Editing an antibody Fv against acylphosphatase

The target is acylphosphatase from Apocrita: MQAVDDPLCREPLISVEFEVFGKVQGVYFPKYVKDICLQLKICGWVKNSKTGTILGKMQGPRALVDQMAQWLTSVGSPGSEIHHCEFTNWETVTKQQYQGFMIRF

The starting Fv, numbered sequentially along each chain, is: VH: EVQLVQSGAEVKKPGASVKVSCKASGFIFTRMYIHWVRQRPGQGLEWIGWIFGQMRSRMFDPKFQGKARITVDASISTAYLELSRLRSDDTAVYYCSRNAFAYWGQGTLVTVSS VL: AVVMTQTPLSLPVTLGQPASISCKSSQSSFFLIGINFLNWFQQRPGQSPKRLIYLAAFRDSGVPDRFSGSGSGTDFTLKISRVEAEDLGVYYCWQFFAGPGTFGQGTKLEIK

A model of the two together, with the target as the first chain:
């Protein structure tokens, strides 16, 4: 894929919600998500859910959202144990709808 | 928890195609990035590409573009690597892997000889 | 395209002594400040590769503490504080950022 090094090159902006299941709370997971997304220019939010998962929403170019999704499903914060991750409400958007990336409580 | 089990060794002639399978247990297979990597005799690891079924996305190293095809059959939790127009230098062990290479299949030897 | 260069390509060692392997990336503009998507792998003869280190510095479960990773930006190091016989094999770095991943060429760790 040639367009990976040019994030503005004709890639659609993707919006997606995610939920990460596993031993994922108490390991700074939301902080890592925020830090990665801010540097990748992915906007959205993340939080610890009441059921022990990590919930969030991210919006950005397809290639960068794919990279973040790979981190969420496969890597996680140090000490986390990811069982699986669900992605829902996929849509193309014309613009990013959040300023930056925030941890919600 | 999820094991990756690959299909058996293949012997092919130049010009043929081969399809290597990688079966994972469980309903959640499409929620994983599945990578394919090859290792030619006496050489290092070469990344081929990945597929992510949930987003219907895939990416390839440019040298495999048009040579390799990666697909998923979610109904049987199986990913496939298909290589076309095989040459002798495609002889290699082919691995599937997941979770940023935390888990690897056992490898599938593909031998291409006349 | 990102090129990952490992040095040395062959590293003769004496058991019980330290070893150090370098991995350098050709492009720094694709690395996040404070977060490094770099993994280290070990491949023993006749086996599939095994991940040792993720995020440049964090050991996978079950990896002995004699293995450590460090570095950031374009320069990364894997150290073994005291080489044991089971550590012999080939070591690879791998990195990706919003694109195709690339392995280093490998470093063969072998007995002098």

All structures and outcomes here are model predictions, not experimental measurements.

1. VH Phe52 (CDR-H2) packs against target Phe87, VH Ala100 (CDR-H3) grazes target Ser74 and Val75, and VL Phe97 (CDR-L3) rests on target Leu40. How do VH Phe52Asn, VH Ala100Gly and VL Phe97Ser together compare with the starting template in predicted affinity? Result: The candidate outperforms it and becomes the template. Both aromatic contacts fade, but the VH Gly100 backbone hydrogen-bonds to target Ser74, and VH Tyr33 gains a bond to target Asp66. Smaller residues may allow a closer fit.

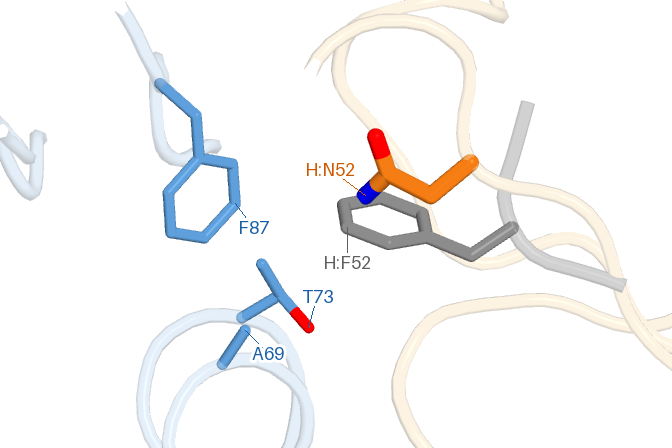
VH Phe52Asn near target Ala69, Thr73 and Phe87, with old side chains gray, new ones orange and target residues blue. Only one of the repeated predictions is pictured each time, with dashes for its possible hydrogen bonds; some don't hold up in repeat predictions, and the text doesn't count them.

2. VH Arg31 (CDR-H1) forms a salt bridge with target Glu86, and VH Asn99 (CDR-H3) brushes target Thr73, Ser74 and Ile82. With VH Arg31Tyr and Asn99Gly, would predicted binding strengthen? Result: No, it would weaken. VH Tyr31 lies against target His84 and Glu86, and the VH Gly99 backbone bonds to target Ser74. These gains may not repay the lost charge pair in this setting.

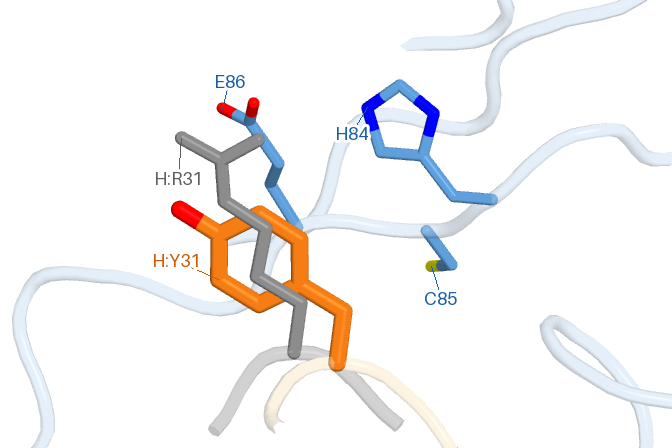
VH Arg31Tyr beside target His84, Cys85 and Glu86.

3. VL Leu32 (CDR-L1) grazes target Gln39, VL Leu55 (CDR-L2) meets target Val75, and VL Phe96 (CDR-L3) covers target Gln67 and Gln70. Do VL Leu32Ile, Leu55Phe and Phe96Val affect predicted binding? Result: Yes, they weaken it greatly. No reliable pose emerges, so contacts cannot explain why.

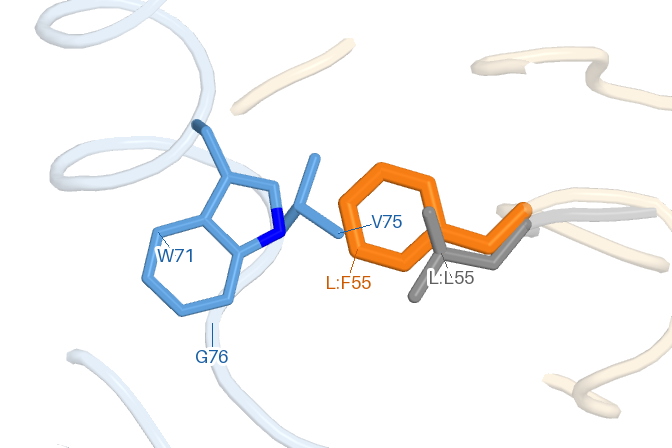
VL Leu55Phe, overlaid on the template's pose, with target Trp71, Val75 and Gly76.

4. VH Asn52 skims target Phe87, while VH Met55 (CDR-H2) packs against target Val16, Ala69 and Phe87. VL Leu55 contacts target Val75. Are VH Asn52Tyr, VH Met55Leu and VL Leu55Ile a predicted upgrade or downgrade? Result: A large downgrade. The placement is uncertain, though crowding from the restored ring at VH 52 is one possible cause.

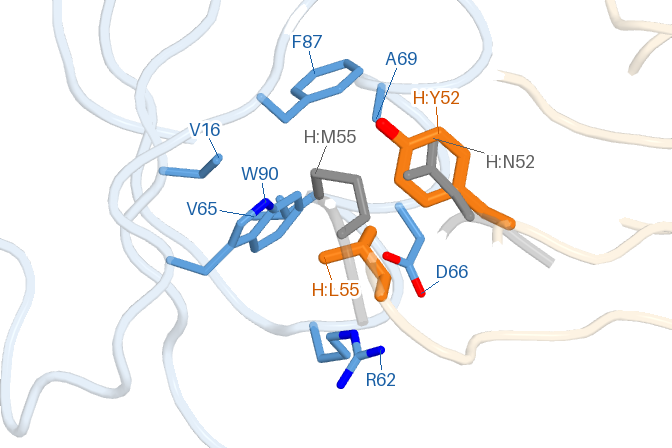
VH Met55Leu and Asn52Tyr with target Val16, Arg62, Val65, Asp66, Ala69, Phe87 and Trp90.

5. VL Phe58 (CDR-L2) rests on target Pro78, and VL Ala98 (CDR-L3) just reaches target Gln67. With VL Phe58Tyr and Ala98Gln, does the modelled hold change? Result: Yes, it loosens. VL Tyr58 keeps the proline contact and VL Gln98 reaches target Leu64, but VH His35 loses its hydrogen bond to target Gln70. The longer glutamine may push the binder off this helix.

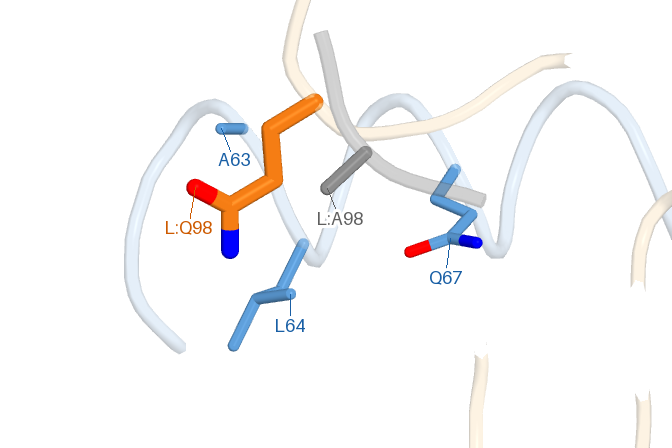
VL Ala98Gln beside target Ala63, Leu64 and Gln67.

6. VL Phe31 (CDR-L1) and Leu32 lightly touch target Gln39, and the framework residue VL Tyr54 skims target Val75, Pro78 and Gly79. How does predicted affinity compare after VL Phe31His, Leu32Gln and Tyr54Phe? Result: It falls far short of the template's. No dependable pose remains, and the faint original contacts offer little explanation.

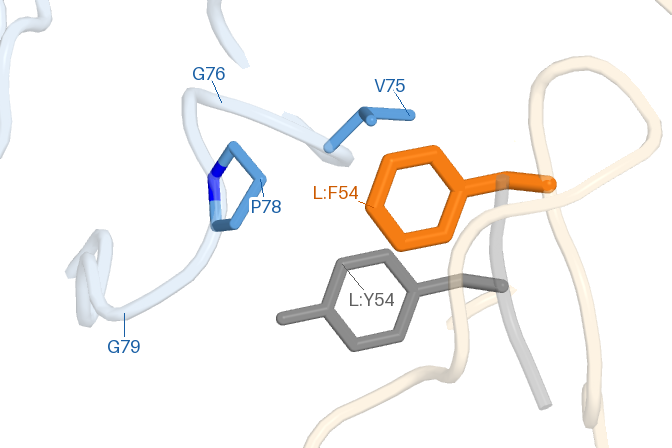
VL Tyr54Phe near target Val75, Gly76, Pro78 and Gly79.

7. VH Arg31 pairs with target Glu86, VL Phe31 grazes target Gln39 and Leu40, and VL Phe96 covers target Gln67 and Gln70. Would VH Arg31Ile, VL Phe31Tyr and VL Phe96Leu strengthen predicted binding? Result: No, they would weaken it. VL Leu96 keeps both glutamine contacts and VL Tyr31 stays peripheral. VH Ile31 finds no lasting partner, making the lost salt bridge a likely cost.

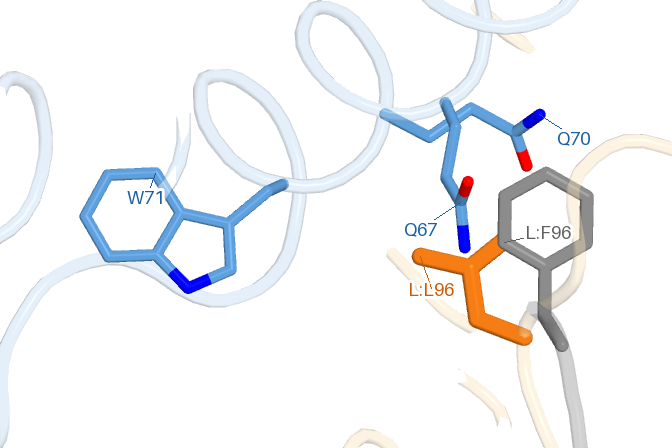
VL Phe96Leu beside target Gln67, Gln70 and Trp71.

8. VL Phe31, Tyr54 and Ser97 sit lightly against target Gln39, Val75 and Gln67, respectively. Do VL Phe31Tyr, Tyr54Arg and Ser97Ala alter computed binding? Result: Yes, they weaken it. VL Arg54 bonds to the backbone of target Val75, Ser77 and Ser80, and the VL Ala97 backbone bonds to target Gln67. However, packing on target Gln67, Ala69 and Gln70 diminishes, which may outweigh the new bonds.

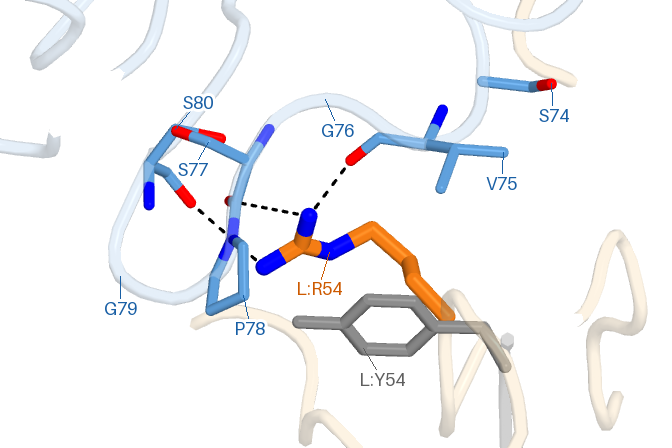
VL Tyr54Arg along target Ser74 through Ser80.

9. VH Arg31 pairs with target Glu86, VL Phe37 (CDR-L1) packs against target Trp71, and VL Leu55 meets target Val75. Are VH Arg31Asn, VL Phe37His and VL Leu55Tyr a predicted upgrade or downgrade? Result: A large downgrade. VL Tyr55 adds target Pro78, but VH Asn31 loses steady contact and VL His37 only brushes the tryptophan. The more polar histidine probably suits this hydrophobic patch poorly.

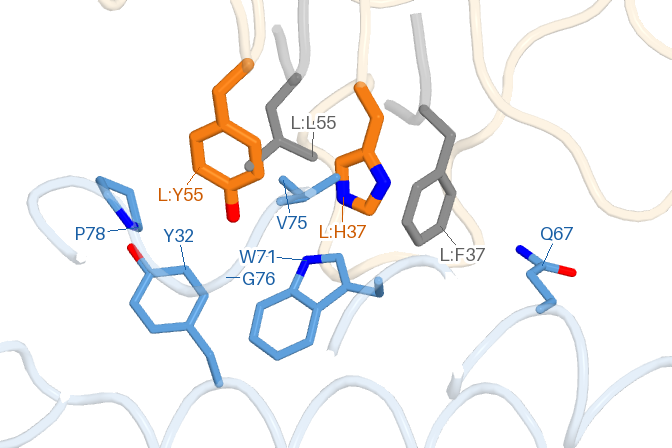
VL Leu55Tyr and Phe37His with target Tyr32, Gln67, Trp71, Val75, Gly76 and Pro78.

10. The VL Ile33 backbone (CDR-L1) bonds to target Gln39, VL Tyr54 skims target Val75, and VL Phe96 covers target Gln67 and Gln70. Do VL Ile33Leu, Tyr54Ser and Phe96Trp change the modelled hold? Result: Not really, and the template stays. VL Leu33 keeps the bond, VL Ser54 packs against target Val75, and VL Trp96 adds target Trp71. VH Trp50 loses its packing on target Asp66, perhaps cancelling the gains.

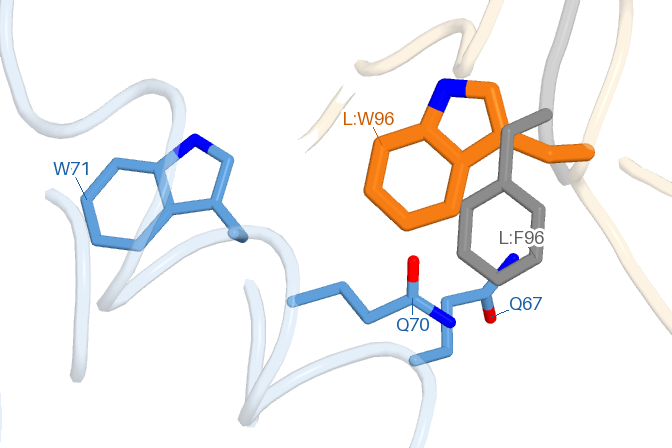
VL Phe96Trp beside target Gln67, Gln70 and Trp71.

11. VH Met55 lies against target Val16, Ala69 and Phe87, the VH Gly100 backbone bonds to target Ser74, and VL Leu32 grazes target Gln39. How does predicted affinity compare after VH Met55Phe, VH Gly100Leu and VL Leu32Ser? Result: It falls short. VL Ser32 bonds to target Asp35, but VH Phe55 packs only on target Trp90, and VH Leu100 trades the backbone bond for packing. Added bulk may hinder both VH loops.

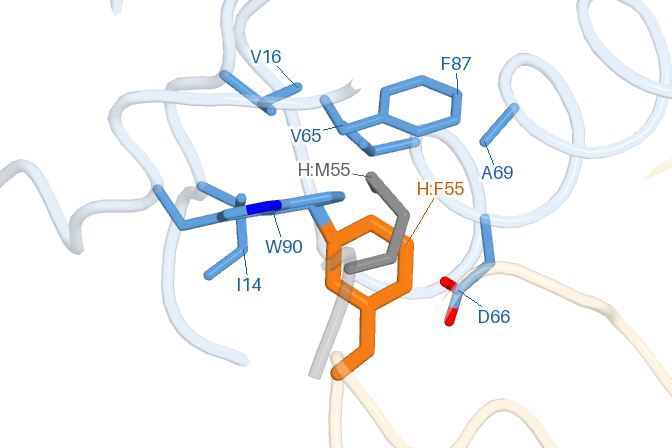
VH Met55Phe with target Ile14, Val16, Val65, Asp66, Ala69, Phe87 and Trp90.

12. VH Arg31 bridges to target Glu86, and VH Asn52 skims target Phe87. Would VH Arg31Ile and Asn52Trp strengthen predicted binding? Result: No, it would weaken sharply, leaving no trustworthy pose. Candidate 7 carries the same isoleucine with less harm, which casts suspicion on the bulky tryptophan.

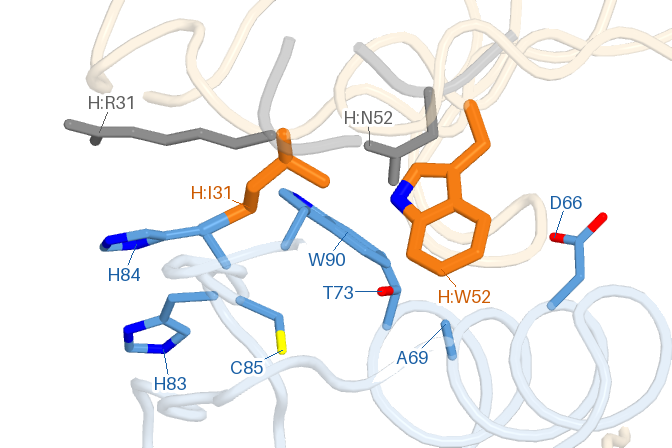
VH Asn52Trp and Arg31Ile with target Asp66, Ala69, Thr73, His83, His84, Cys85 and Trp90.

13. VH Arg31 pairs with target Glu86, VL Phe37 meets target Trp71, and VL Phe96 and Ala98 touch target Gln67. Do VH Arg31Tyr plus VL Phe37His, Phe96Leu and Ala98Leu affect predicted binding? Result: Yes, they weaken it. VH Tyr31 packs against target Glu86 and VL Leu98 against target Leu64 and Gln67. VL His37 and Leu96 make only glancing contact, suggesting a looser seat on the helix.

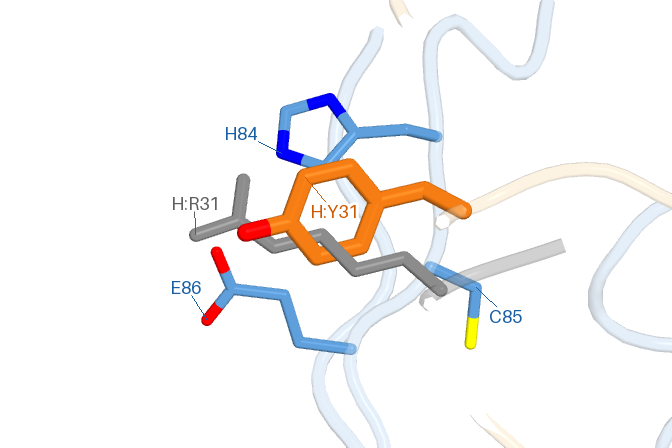
VH Arg31Tyr next to target His84, Cys85 and Glu86.

14. VH Asn99 brushes target Ser74, VL Phe30 (CDR-L1) has no lasting partner, and VL Phe31 grazes target Gln39 and Leu40. Are VH Asn99Gly, VL Phe30Pro and VL Phe31Pro a predicted upgrade or downgrade? Result: An upgrade, and the new template. The pose shifts, the VH Gly99 backbone bonds to target Ser74, and VL Pro30, Leu32 and Ile33 gain packing on target Gln39, Asp35 and Leu40, respectively. The prolines may stiffen CDR-L1 in a useful shape.

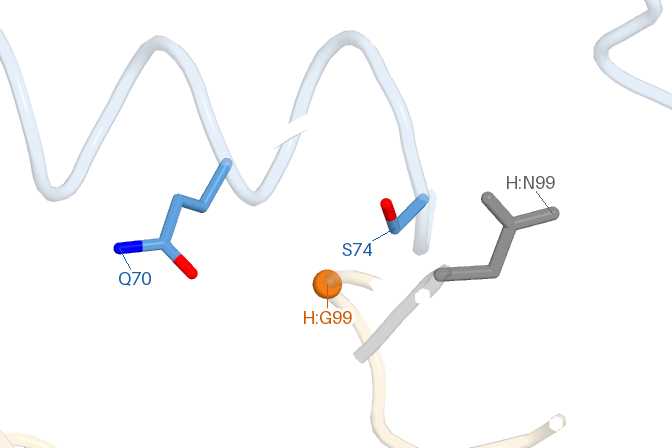
VH Asn99Gly with target Gln70 and Ser74, the earlier binder overlaid on the candidate's pose.

15. VH Arg31 now contacts target His84 as well as Glu86. VL Ile33 meets target Gln39 and Leu40, VL Asn36 (CDR-L1) packs on target Tyr32 and Ile36 and bonds to Trp71, and VL Phe96 covers target Gln67 and Gln70. Do VH Arg31Tyr plus VL Ile33Val, Asn36Ala and Phe96Leu change the modelled hold? Result: Yes, it tightens, and this becomes the template. VH Tyr31 spans target His84 to Glu86, VL Val33 keeps its contacts, VL Ala36 retains only target Ile36, and the VL Leu96 backbone bonds to target Gln67. The tyrosine and leucine both appear in earlier losing candidates, so their value probably depends on the shifted pose or the accompanying edits.

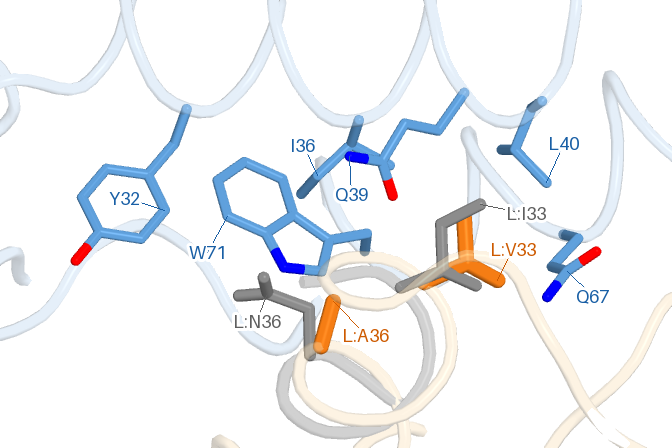
VL Ile33Val and Asn36Ala with target Tyr32, Ile36, Gln39, Leu40, Gln67 and Trp71.

16. VH Met55 packs against target Asp66, Ala69, Phe87 and Trp90, and VL Phe58 rests on target Pro78. How does predicted affinity compare after VH Met55Ser and VL Phe58Tyr? Result: The candidate outperforms the template and replaces it. VL Tyr58 stays on the proline. VH Ser55 makes no steady contact, but VH Tyr31 gains target Phe87 and VH Gln54 bonds to target Trp90. Removing bulk may let these neighbours settle in.

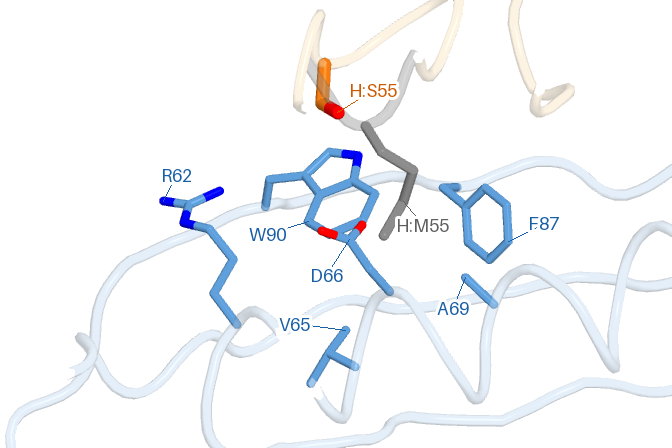
VH Met55Ser with target Arg62, Val65, Asp66, Ala69, Phe87 and Trp90.

17. VH Tyr33 (CDR-H1) hydrogen-bonds to target Asp66 and packs along its helix. VL Ala98 fits against target Ala63 and Leu64, its backbone bonding to target Gln67. Would VH Tyr33Phe and VL Ala98Gln strengthen predicted binding? Result: No, it would weaken greatly. VH Phe33 still meets target Ala69 and Gln70 but lacks the hydroxyl for the aspartate, and VL Gln98 merely brushes target Gln67. Both losses plausibly contribute.

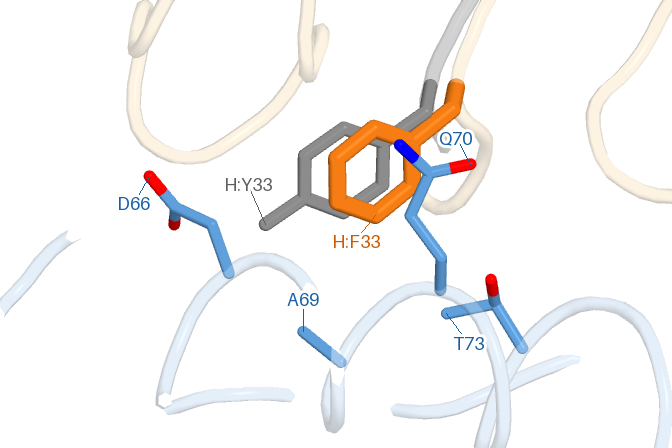
VH Tyr33Phe beside target Asp66, Ala69, Gln70 and Thr73.

Candidate 16 is the best overall, predicted to bind far better than the start, with a confidently modelled interface. It accumulates the edits of candidates 1, 14, 15 and 16: VH: EVQLVQSGAEVKKPGASVKVSCKASGFIFTYMYIHWVRQRPGQGLEWIGWINGQSRSRMFDPKFQGKARITVDASISTAYLELSRLRSDDTAVYYCSRGGFAYWGQGTLVTVSS VL: AVVMTQTPLSLPVTLGQPASISCKSSQSSPPLVGIAFLNWFQQRPGQSPKRLIYLAAYRDSGVPDRFSGSGSGTDFTLKISRVEAEDLGVYYCWQLSAGPGTFGQGTKLEIK

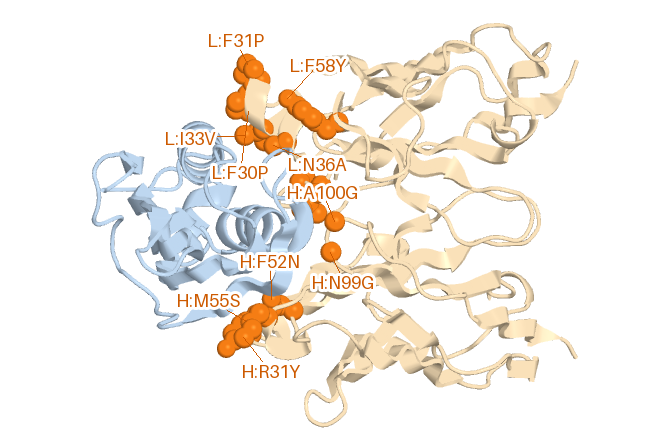
The final complex, with the target pale blue, the binder pale orange and side chains that differ from the start as orange spheres.

Because edits always come in groups, preferences at single positions are inferences. The predictions favor a binder centred on the target helix from Arg62 to Val75. There, VH Tyr33 and Ser57 offer hydroxyls to target Asp66, VH His35 bonds to target Gln70, and the VH Gly99 backbone bonds to target Ser74. Hydrophobic VL Phe37, Leu55 and Leu96 cover target Trp71, Val75 and Gln67, while small VL Ala98 fits against target Ala63 and Leu64.

On the flanks, the predictions favor a CDR-L1 with prolines at VL 30 and 31 and compact nonpolar residues against target Ile36, Gln39 and Leu40. They also favor a ring at VL 58 on target Pro78 and, in the final pose, tyrosine at VH 31 along the strand from target Cys85 to Phe87. They disfavor large rings at VH 52 and 55, bulk at VH 100 or VL 98, histidine at VL 37, replacing VL Leu55, and removing the VH Tyr33 hydroxyl.